How can a small protein grip a surface where charged, water-loving side chains lie among oily ones? That is the problem posed by this site on an SRPBCC family protein from Actinopolyspora, where arginines and glutamates mingle with aromatic rings and leucines across helices, strands and loops. Every effect on binding described here, like every structure, is computed rather than measured.

Target sequence: MVEPEIDTRFELHAAVHVHADPHTVYDTVSDITRMGEWSPENTGGEWLTGTPGQPGSRFLGHNRGERNDWTTECEVVEAEHPRLFSWKVHSSVDAADTSVWSFEITPDENGCLLTQRYVMSELRHGLRVQLDELSERQASLFLARRRARLEGGMRHTVHAVKRTVERERGAAGDG

Starting minibinder, 79 residues: SGFIEKIFDELAERNPKAAEKFLNVMFDYTYSPSGSSYIIIDFDRLKREIREVMRLGGFSEEKAEEAAERVAEFVKRML

The predicted pose of the binder on its target:
């Protein structure tokens, strides 16, 4: 049987250089109502409680997968303008949330490096239950597919943010 | 070693393409990158796709129906 913490820890990232001011990039990615413009799965989001964009504020993300739709309730954890915006995802089944998403923005000579990170420190109950129904080989194939799906989505996201921000900078004439 | 592992192995022995389709269907119906408040699944479509996979594996209609119902029940328990 699969030992989830040995084979299942997810610490992923994707990065791209953006030719725009770090504050502009931060304002773009921290507006969760725009996530559908760059996430391959998100179809929109809305703020729920708290001051939008501040730590402790809550928002919903609506998502469409290949064969399912799901909604996430998220809480902003860190908001260090313009360098870091992160949120955790609340699980309806478990009180503990082990998944954290972030955008990190590092200034450089020609703009900034935009990095998205995803960390899941241990499996959620439902995923663990599913993997327990599989042989070790089957579980490994399932997890490899999950990693590839996440990595591809994260690459898509940072590149879509880049295109959007650089297009808007060119249109506004001030970047 | 559950029903899912067993069916997956039987499909792989009979028709590797059917086994791959089974994996894809199972993955896509249960995928969520993070936790979620709730997941919406078209269970009628899930059952139809599982029946199709079982037929590709050469199973009887009775076995295909049983597998579809048991997979749907399993997915519901995960939610």
């Amino acid at each position: 049987m699969v030992e989830p913490e040995i084979d299942t820890r997810f610490e992923l990232h994707a990065a791209v250089h953006v030719h725009a001011d770090p504050h502009t990039v931060y304002d773009t990615v921290s507006d969760i109502t725009r996530m559908g413009e760059w996430s391959p799965e998100n179809t929109g989001g809305e703020w729920l409680t708290g001051t939008p964009g501040q730590p402790g504020s809550r928002f919903l993300g609506h998502n469409r997968g290949e064969r399912n739709d799901w909604t996430t309730e998220c809480e902003v954890v860190e908001a260090e303008h313009p360098r870091l915006f992160s949120w955790k995802v609340h699980s309806s089944v478990d009180a503990a949330d082990t998944s954290v998403w972030s955008f990190e923005i590092t200034p450089d000579e020609n703009g900034c490096l935009l990095t998205q990170r995803y960390v899941m420190s241990e499996l959620r109950h439902g995923l663990r239950v599913q993997l327990d129904e599989l042989s070790e080989r089957q579980a490994s194939l399932f997890l490899a597919r999950r990693r590839a799906r996440l990595e591809g989505g994260m690459r898509h996201t940072v590149h879509a943010v880049k295109r959007t921000v650089e297009r808007e900078r060119g249109a506004a004439g001030d970047g | 070693s559950g029903f899912i592992e067993k069916i997956f192995d039987e499909l792989a022995e009979r028709n590797p393409k059917a086994a791959e389709k089974f994996l894809n269907v199972m993955f896509d119906y249960t995928y969520s990158p993070s936790g979620s408040s709730y997941i919406i699944i078209d269970f009628d479509r899930l059952k139809r796709e599982i029946r199709e996979v079982m037929r590709l594996g050469g199973f009887s209609e009775e076995k295909a129906e049983e597998a579809a119902e048991r997979v749907a029940e399993f997915v519901k328990r995960m939610l």

Each variant is made from the incumbent, the best design so far, and compared with it. Mutations always refer to the binder.

## Variant 1: positions 28, 35 and 49

Is Asp28Gln/Gly35Glu/Glu49Trp bad news for binding? No, the prediction is neither good nor bad.

In binder helix 2, Gln28 trades the aspartate's salt bridges with target Arg67 and Arg149 for a hydrogen bond to target Glu66. In helix 3, Trp49 still lies against target Arg67 but cannot pair with its charge. Meanwhile Glu35, replacing a glycine that hardly reaches the target, forms a salt bridge with target Arg146 and a hydrogen bond to Tyr118. Gains and losses may cancel, and the starting design stays.

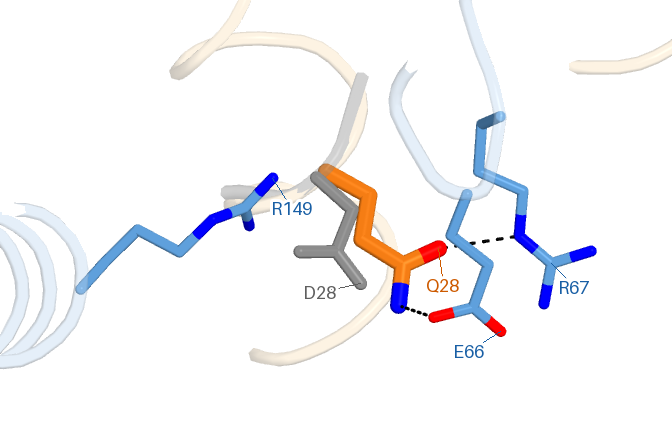
Asp28Gln beside target Glu66, Arg67 and Arg149, with the old side chain gray, the new one orange and target residues blue. Each close-up shows one of several predicted models, with close polar atoms joined by dashes; the description keeps to bonds found in a majority of the models.

## Variant 2: position 23

Does Leu23Phe weaken binding? No, it is predicted to strengthen it.

Leucine at this helix 2 position rests against target Arg145. Phenylalanine keeps that contact and also reaches Leu141 and Phe142 on the same target helix. Its broad ring probably covers more of this nonpolar patch, which includes the arginine's hydrocarbon stem. This variant becomes the incumbent.

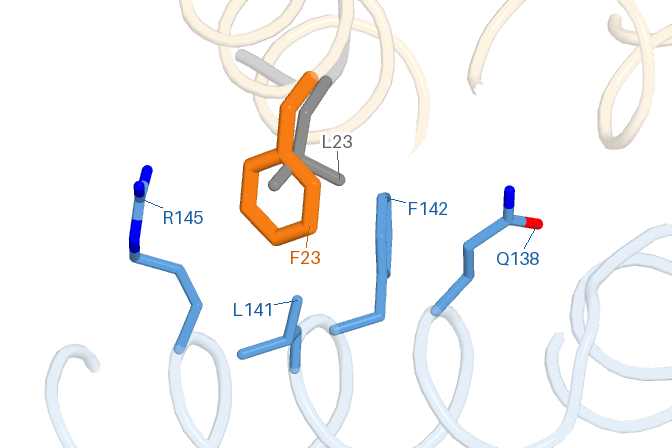
Leu23Phe with target Gln138, Leu141, Phe142 and Arg145.

## Variant 3: position 2

Does the Gly2Asn variant show enhanced affinity over the incumbent? No, its computed affinity is comparable.

Gly2, in the binder's opening loop, only grazes target Glu133. Asparagine leans on that residue and hydrogen-bonds to the backbone of target Asp132, while binder Ile39 loses contact with target Asn68. A new hydrogen bond often gains little because it replaces one made with water. The mutation is not kept.

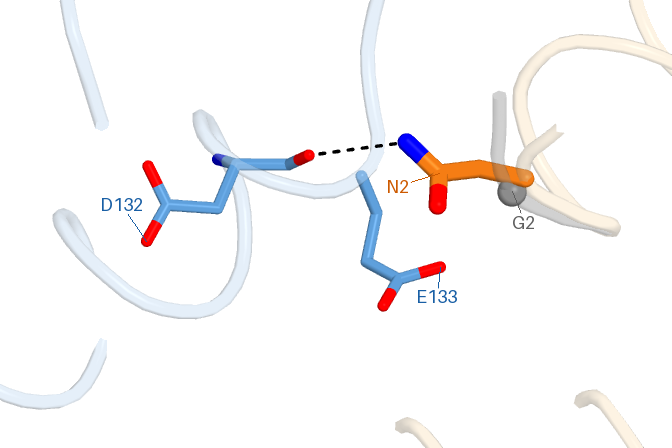
Gly2Asn with target Asp132 and Glu133.

## Variant 4: position 32

Is Ser32Glu bad news for the binder's grip? No, it is expected neither to help nor to hurt.

The backbone of this helix 2 residue hydrogen-bonds to target Arg124 and Arg146 either way. Glutamate adds packing against target Trp70 and Arg124, and a salt bridge with the latter. The cost of stripping water from the charges may offset their attraction. Ser32 stays.

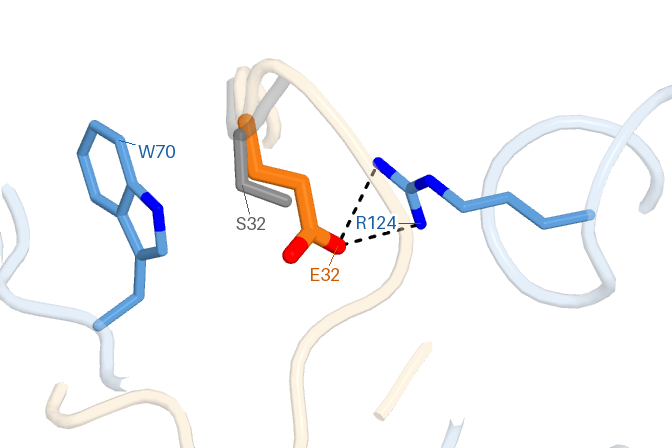
Ser32Glu with target Trp70 and Arg124.

## Variant 5: positions 23, 31 and 41

Does Phe23Arg/Tyr31Phe/Ile41Tyr weaken binding? Yes, in the prediction it does.

Arg23 gives up the ring's hold on target Leu141 and Phe142 and brings a positive charge near target Arg145. Also in helix 2, Phe31 keeps target Arg146 and Arg149 and gains Leu150, but loses Trp70 and a backbone hydrogen bond to Asn68. Tyr41, in the following loop, settles against target Asn68, which isoleucine only brushed. Lost packing is a plausible cause, though no single mutation can be blamed. The incumbent stands.

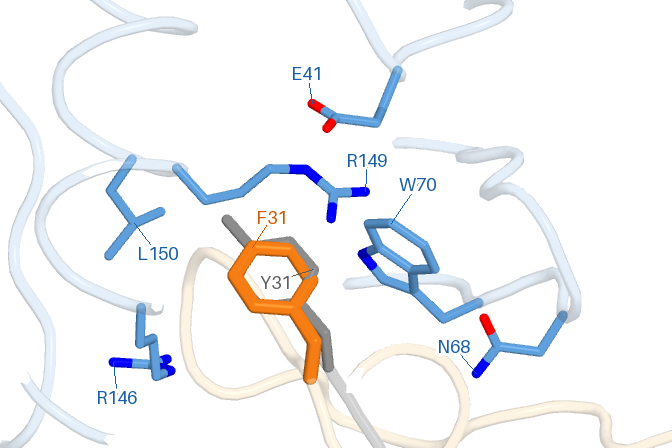
Tyr31Phe with target Glu41, Asn68, Trp70, Arg146, Arg149 and Leu150.

## Variant 6: positions 27, 28 and 49

Does Phe27Met/Asp28Gln/Glu49Tyr enhance affinity over the incumbent? No, predicted affinity is greatly diminished.

In helix 2, Met27 retains the ring's contacts with target Phe142, Arg145 and Arg146, but not Arg149. Gln28 and Tyr49 remove the salt bridges to target Arg67 and Arg149, and binder Asn24 loses its hydrogen bond to target Arg145.

Variant 1 loses the same acids without evident harm, but it keeps Phe27 and adds an acid elsewhere. Leaving target Arg149 with neither ring nor countercharge may be the difference. None of these mutations is kept.

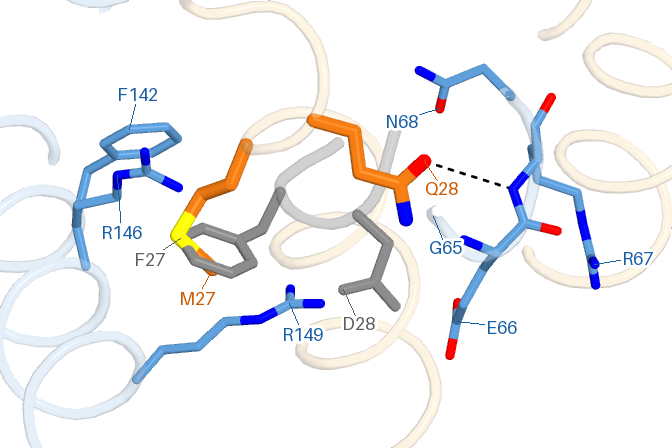
Phe27Met/Asp28Gln with target Glu66, Arg67, Phe142, Arg146 and Arg149.

## Variant 7: positions 5, 30 and 77

Is Glu5Phe/Thr30Leu/Arg77Glu bad news for binding? Yes, the prediction is very bad news.

In helix 1, Phe5 still touches target Ser135 and Gln138, but the position's backbone hydrogen bonds to target Glu133 and Gln138 disappear. Leu30, in helix 2, lacks threonine's hydroxyl and meets target Gln130 through packing and a backbone hydrogen bond. In helix 4, Arg77Glu replaces a salt bridge to target Glu133 with a like charge that finds no lasting partner. Binder Ile4, Asp9 and Phe74 also lose contacts, suggesting that this whole flank loosens. The incumbent is unchanged.

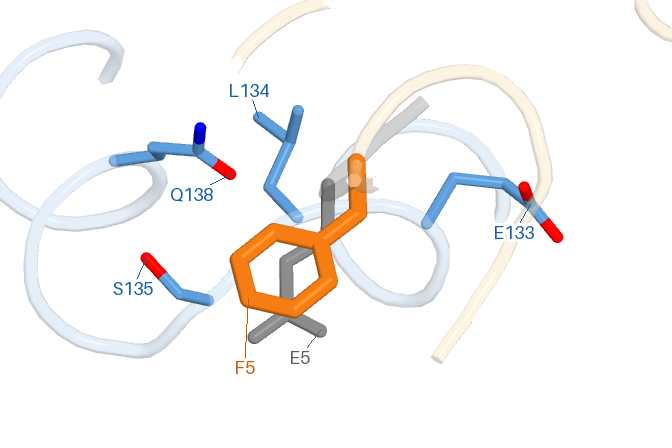
Glu5Phe with target Glu133, Leu134, Ser135 and Gln138.

## Variant 8: position 23

Does Phe23Ile weaken binding? Yes, modelled binding is weaker.

Isoleucine loses target Leu141 and Phe142 and scarcely reaches Arg145. Farther along helix 2, binder Tyr31 and Pro33 lose backbone hydrogen bonds to the target. Being nonpolar is apparently not enough here, perhaps because a short, branched side chain lacks the ring's reach. Phe23 stays.

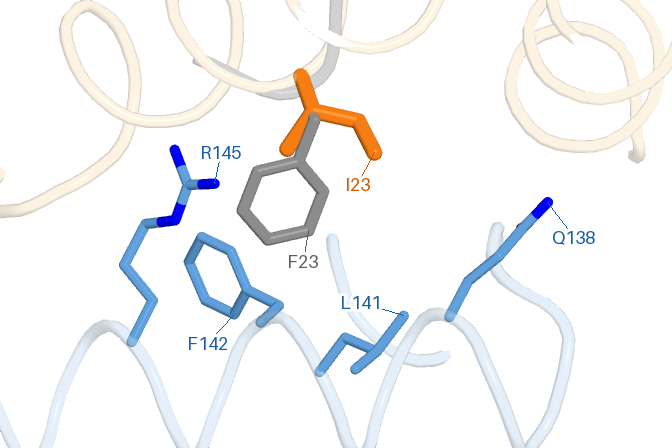
Phe23Ile with target Gln138, Leu141, Phe142 and Arg145.

## Variant 9: position 41

Does the Ile41Asn variant show enhanced affinity over the incumbent? No, the two are predicted to be comparable.

Both residues at this loop position merely skim the target near Asn68. A backbone hydrogen bond to that target residue passes from binder Tyr29 to Asp28, which looks like an even exchange. Ile41 is retained.

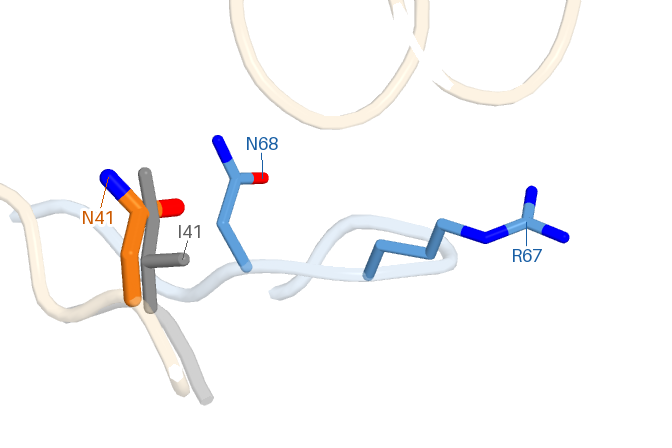
Ile41Asn with target Arg67 and Asn68.

## Variant 10: position 5

Is Glu5Gly bad news for binding? No, the prediction brings good news.

Glycine gives up the glutamate's packing against target Leu134 and Ser135 but preserves the backbone hydrogen bonds to target Glu133 and Gln138. Binder Ser1 takes over that packing, and Gly2 gains a backbone-to-backbone hydrogen bond with target Glu133. Although glycine usually destabilizes a helix, removing the side chain may let the start of the binder settle closer. This variant becomes the incumbent.

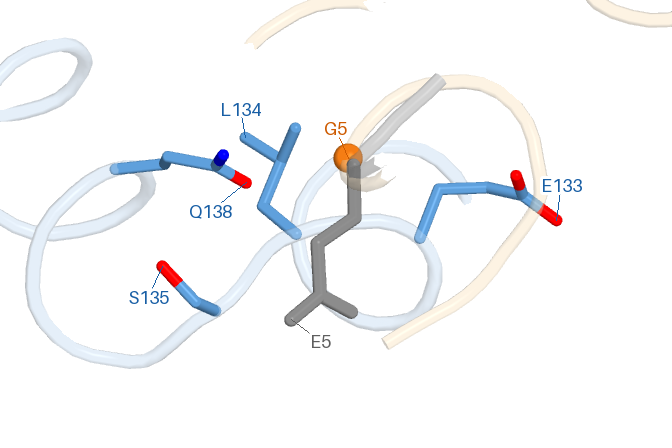
Glu5Gly with target Glu133, Leu134, Ser135 and Gln138.

## Variant 11: positions 33, 35 and 74

Does Pro33Glu/Gly35Gln/Phe74Ile weaken binding? No, computed binding is stronger.

Pro33 lies against target Trp70 and Leu150, with backbone hydrogen bonds to Tyr118 and Arg146. Glu33 instead engages target Arg124 through a salt bridge and a backbone hydrogen bond. Gln35 reaches where glycine cannot, resting on target Trp70 and hydrogen-bonding to Arg146. Nearby in helix 2, Tyr31 picks up target Leu150, and Ser34 gains target Leu127 and Arg146.

In helix 4, the smaller Ile74 keeps target Glu133 but loses Val129 and Gln130, and binder Phe8 and Thr30 also give up interactions. A better polar match to the arginines may outweigh these losses, but the credit cannot be divided. All three mutations enter the incumbent.

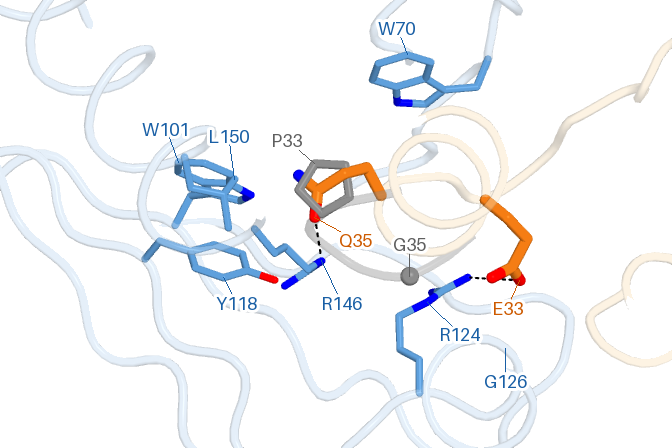
Pro33Glu/Gly35Gln, with the old binder laid onto the new pose, beside target Trp70, Tyr118, Arg124, Arg146 and Leu150.

## Variant 12: positions 2, 37 and 45

Does Gly2Arg/Ser37Leu/Arg45Gln enhance affinity over the incumbent? No, expected affinity is diminished.

Ser37, in the loop after helix 2, nestles against target Thr72, Glu73 and His90 and hydrogen-bonds to the backbones of the last two. Leucine, bulkier and without a hydroxyl, keeps only the backbone pairing with target Thr71. Arg2 touches target Glu133 but loses glycine's backbone hydrogen bond to it. In helix 3, Gln45 removes a like charge beside target Arg67, along with the contact itself. Any electrostatic relief seems too small to repay the losses, and the incumbent stays.

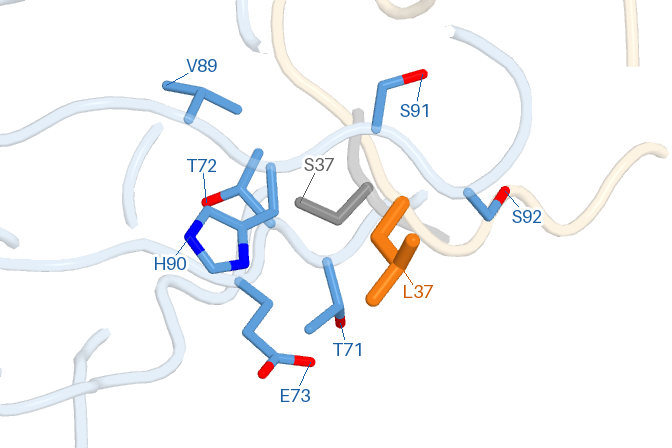
Ser37Leu with target Thr71, Thr72, Glu73, His90 and Ser92.

## Variant 13: positions 27, 35 and 40

Is Phe27Tyr/Gln35Phe/Ile40Tyr bad news for binding? Yes, according to the prediction.

Tyr27 touches the same target residues as phenylalanine, and Tyr40, in the loop, gains backbone pairing with target Asp69. Phe35, however, loses glutamine's contact with target Trp70 and its hydrogen bond to Arg146. That loss is a reasonable suspect, although the added hydroxyl at position 27 could carry its own cost. The variant is set aside.

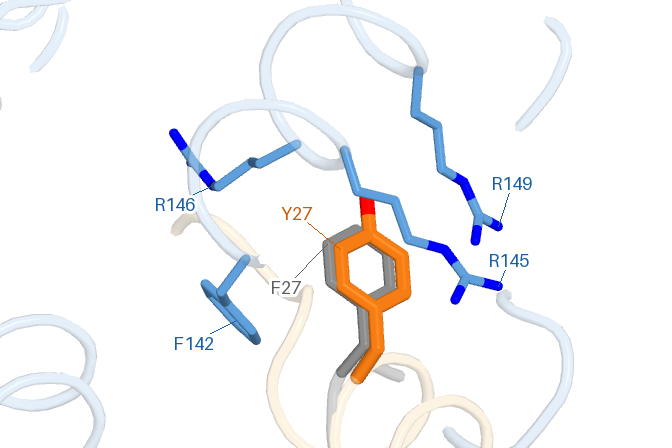
Phe27Tyr with target Phe142, Arg145, Arg146 and Arg149.

## Variant 14: position 1

Does Ser1Leu weaken binding? No, modelled binding looks unaffected.

Serine and leucine both rest against target Leu134 and Ser135. Chain ends tend to be mobile, which may be why extra nonpolar surface earns nothing. Ser1 stays.

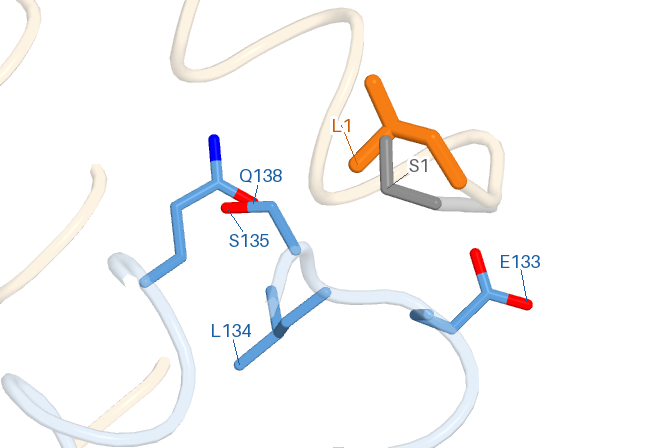
Ser1Leu with target Glu133, Leu134, Ser135 and Gln138.

## Variant 15: positions 23, 77 and 78

Does the Phe23Val/Arg77Asn/Met78Leu variant show enhanced affinity over the incumbent? No, predicted affinity is comparable.

Val23 loses target Leu141 and Phe142 and only grazes Arg145. In helix 4, Asn77 keeps a backbone hydrogen bond to target His125 but loses Val129 and the salt bridge with Glu133. Leu78 matches methionine's contacts with target Gly126, Val129 and Gln130. Given the setback with Phe23Ile, the contacts do not explain this tolerance, and the ring cannot be called indispensable. The incumbent stays.

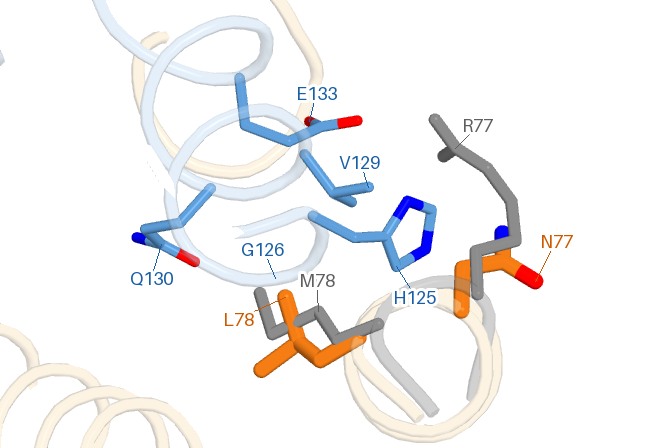
Arg77Asn/Met78Leu with target His125, Gly126, Val129, Gln130 and Glu133.

## The resulting design

The best design overall is variant 11, which carries Glu5Gly/Leu23Phe/Pro33Glu/Gly35Gln/Phe74Ile. It ranks far above the start in predicted binding, and its interface is modelled with confidence.

Final sequence: SGFIGKIFDELAERNPKAAEKFFNVMFDYTYSESQSSYIIIDFDRLKREIREVMRLGGFSEEKAEEAAERVAEIVKRML

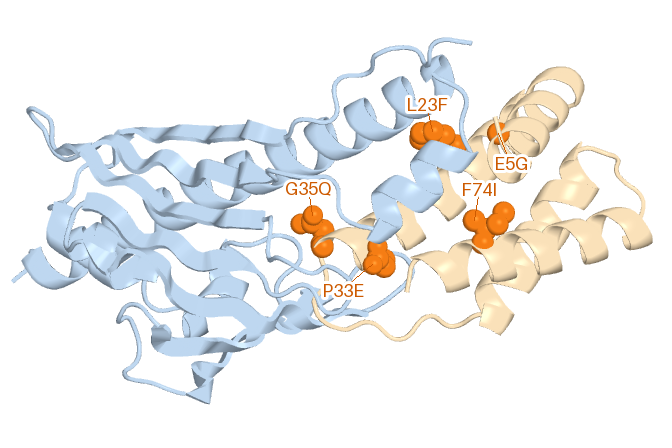
The whole final complex, with the target pale blue, the binder pale orange and the side chains that differ from the start as orange spheres.

## What this target wants

The predictions favor a helix 2 that combines rings with polar partners for arginine. Binder Phe23 and Phe27 cover the target helix from Leu141 to Arg149, and binder Tyr31 reaches target Trp70 and Leu150. At position 23, phenylalanine beats leucine and isoleucine in direct comparisons, although valine is tolerated alongside other mutations. The binder's acids at 28, 33 and 49 pair with the target's Arg67, Arg124 and Arg149, while binder Ser34 and Gln35 hydrogen-bond to target Arg146.

Where the binder's backbone meets the target, the predictions favor small residues: glycine at 5 and, less certainly, serine at 37. The single mutations at binder positions 1, 2, 32 and 41 make little difference, even when they add contacts.

The warnings come mostly from combined mutations and so are tentative. The predictions disfavor bulk at binder positions 5 and 37, a positive charge at 23, a negative charge at 77, a nonpolar ring at 35, and the loss of Phe27 together with the acids at 28 and 49.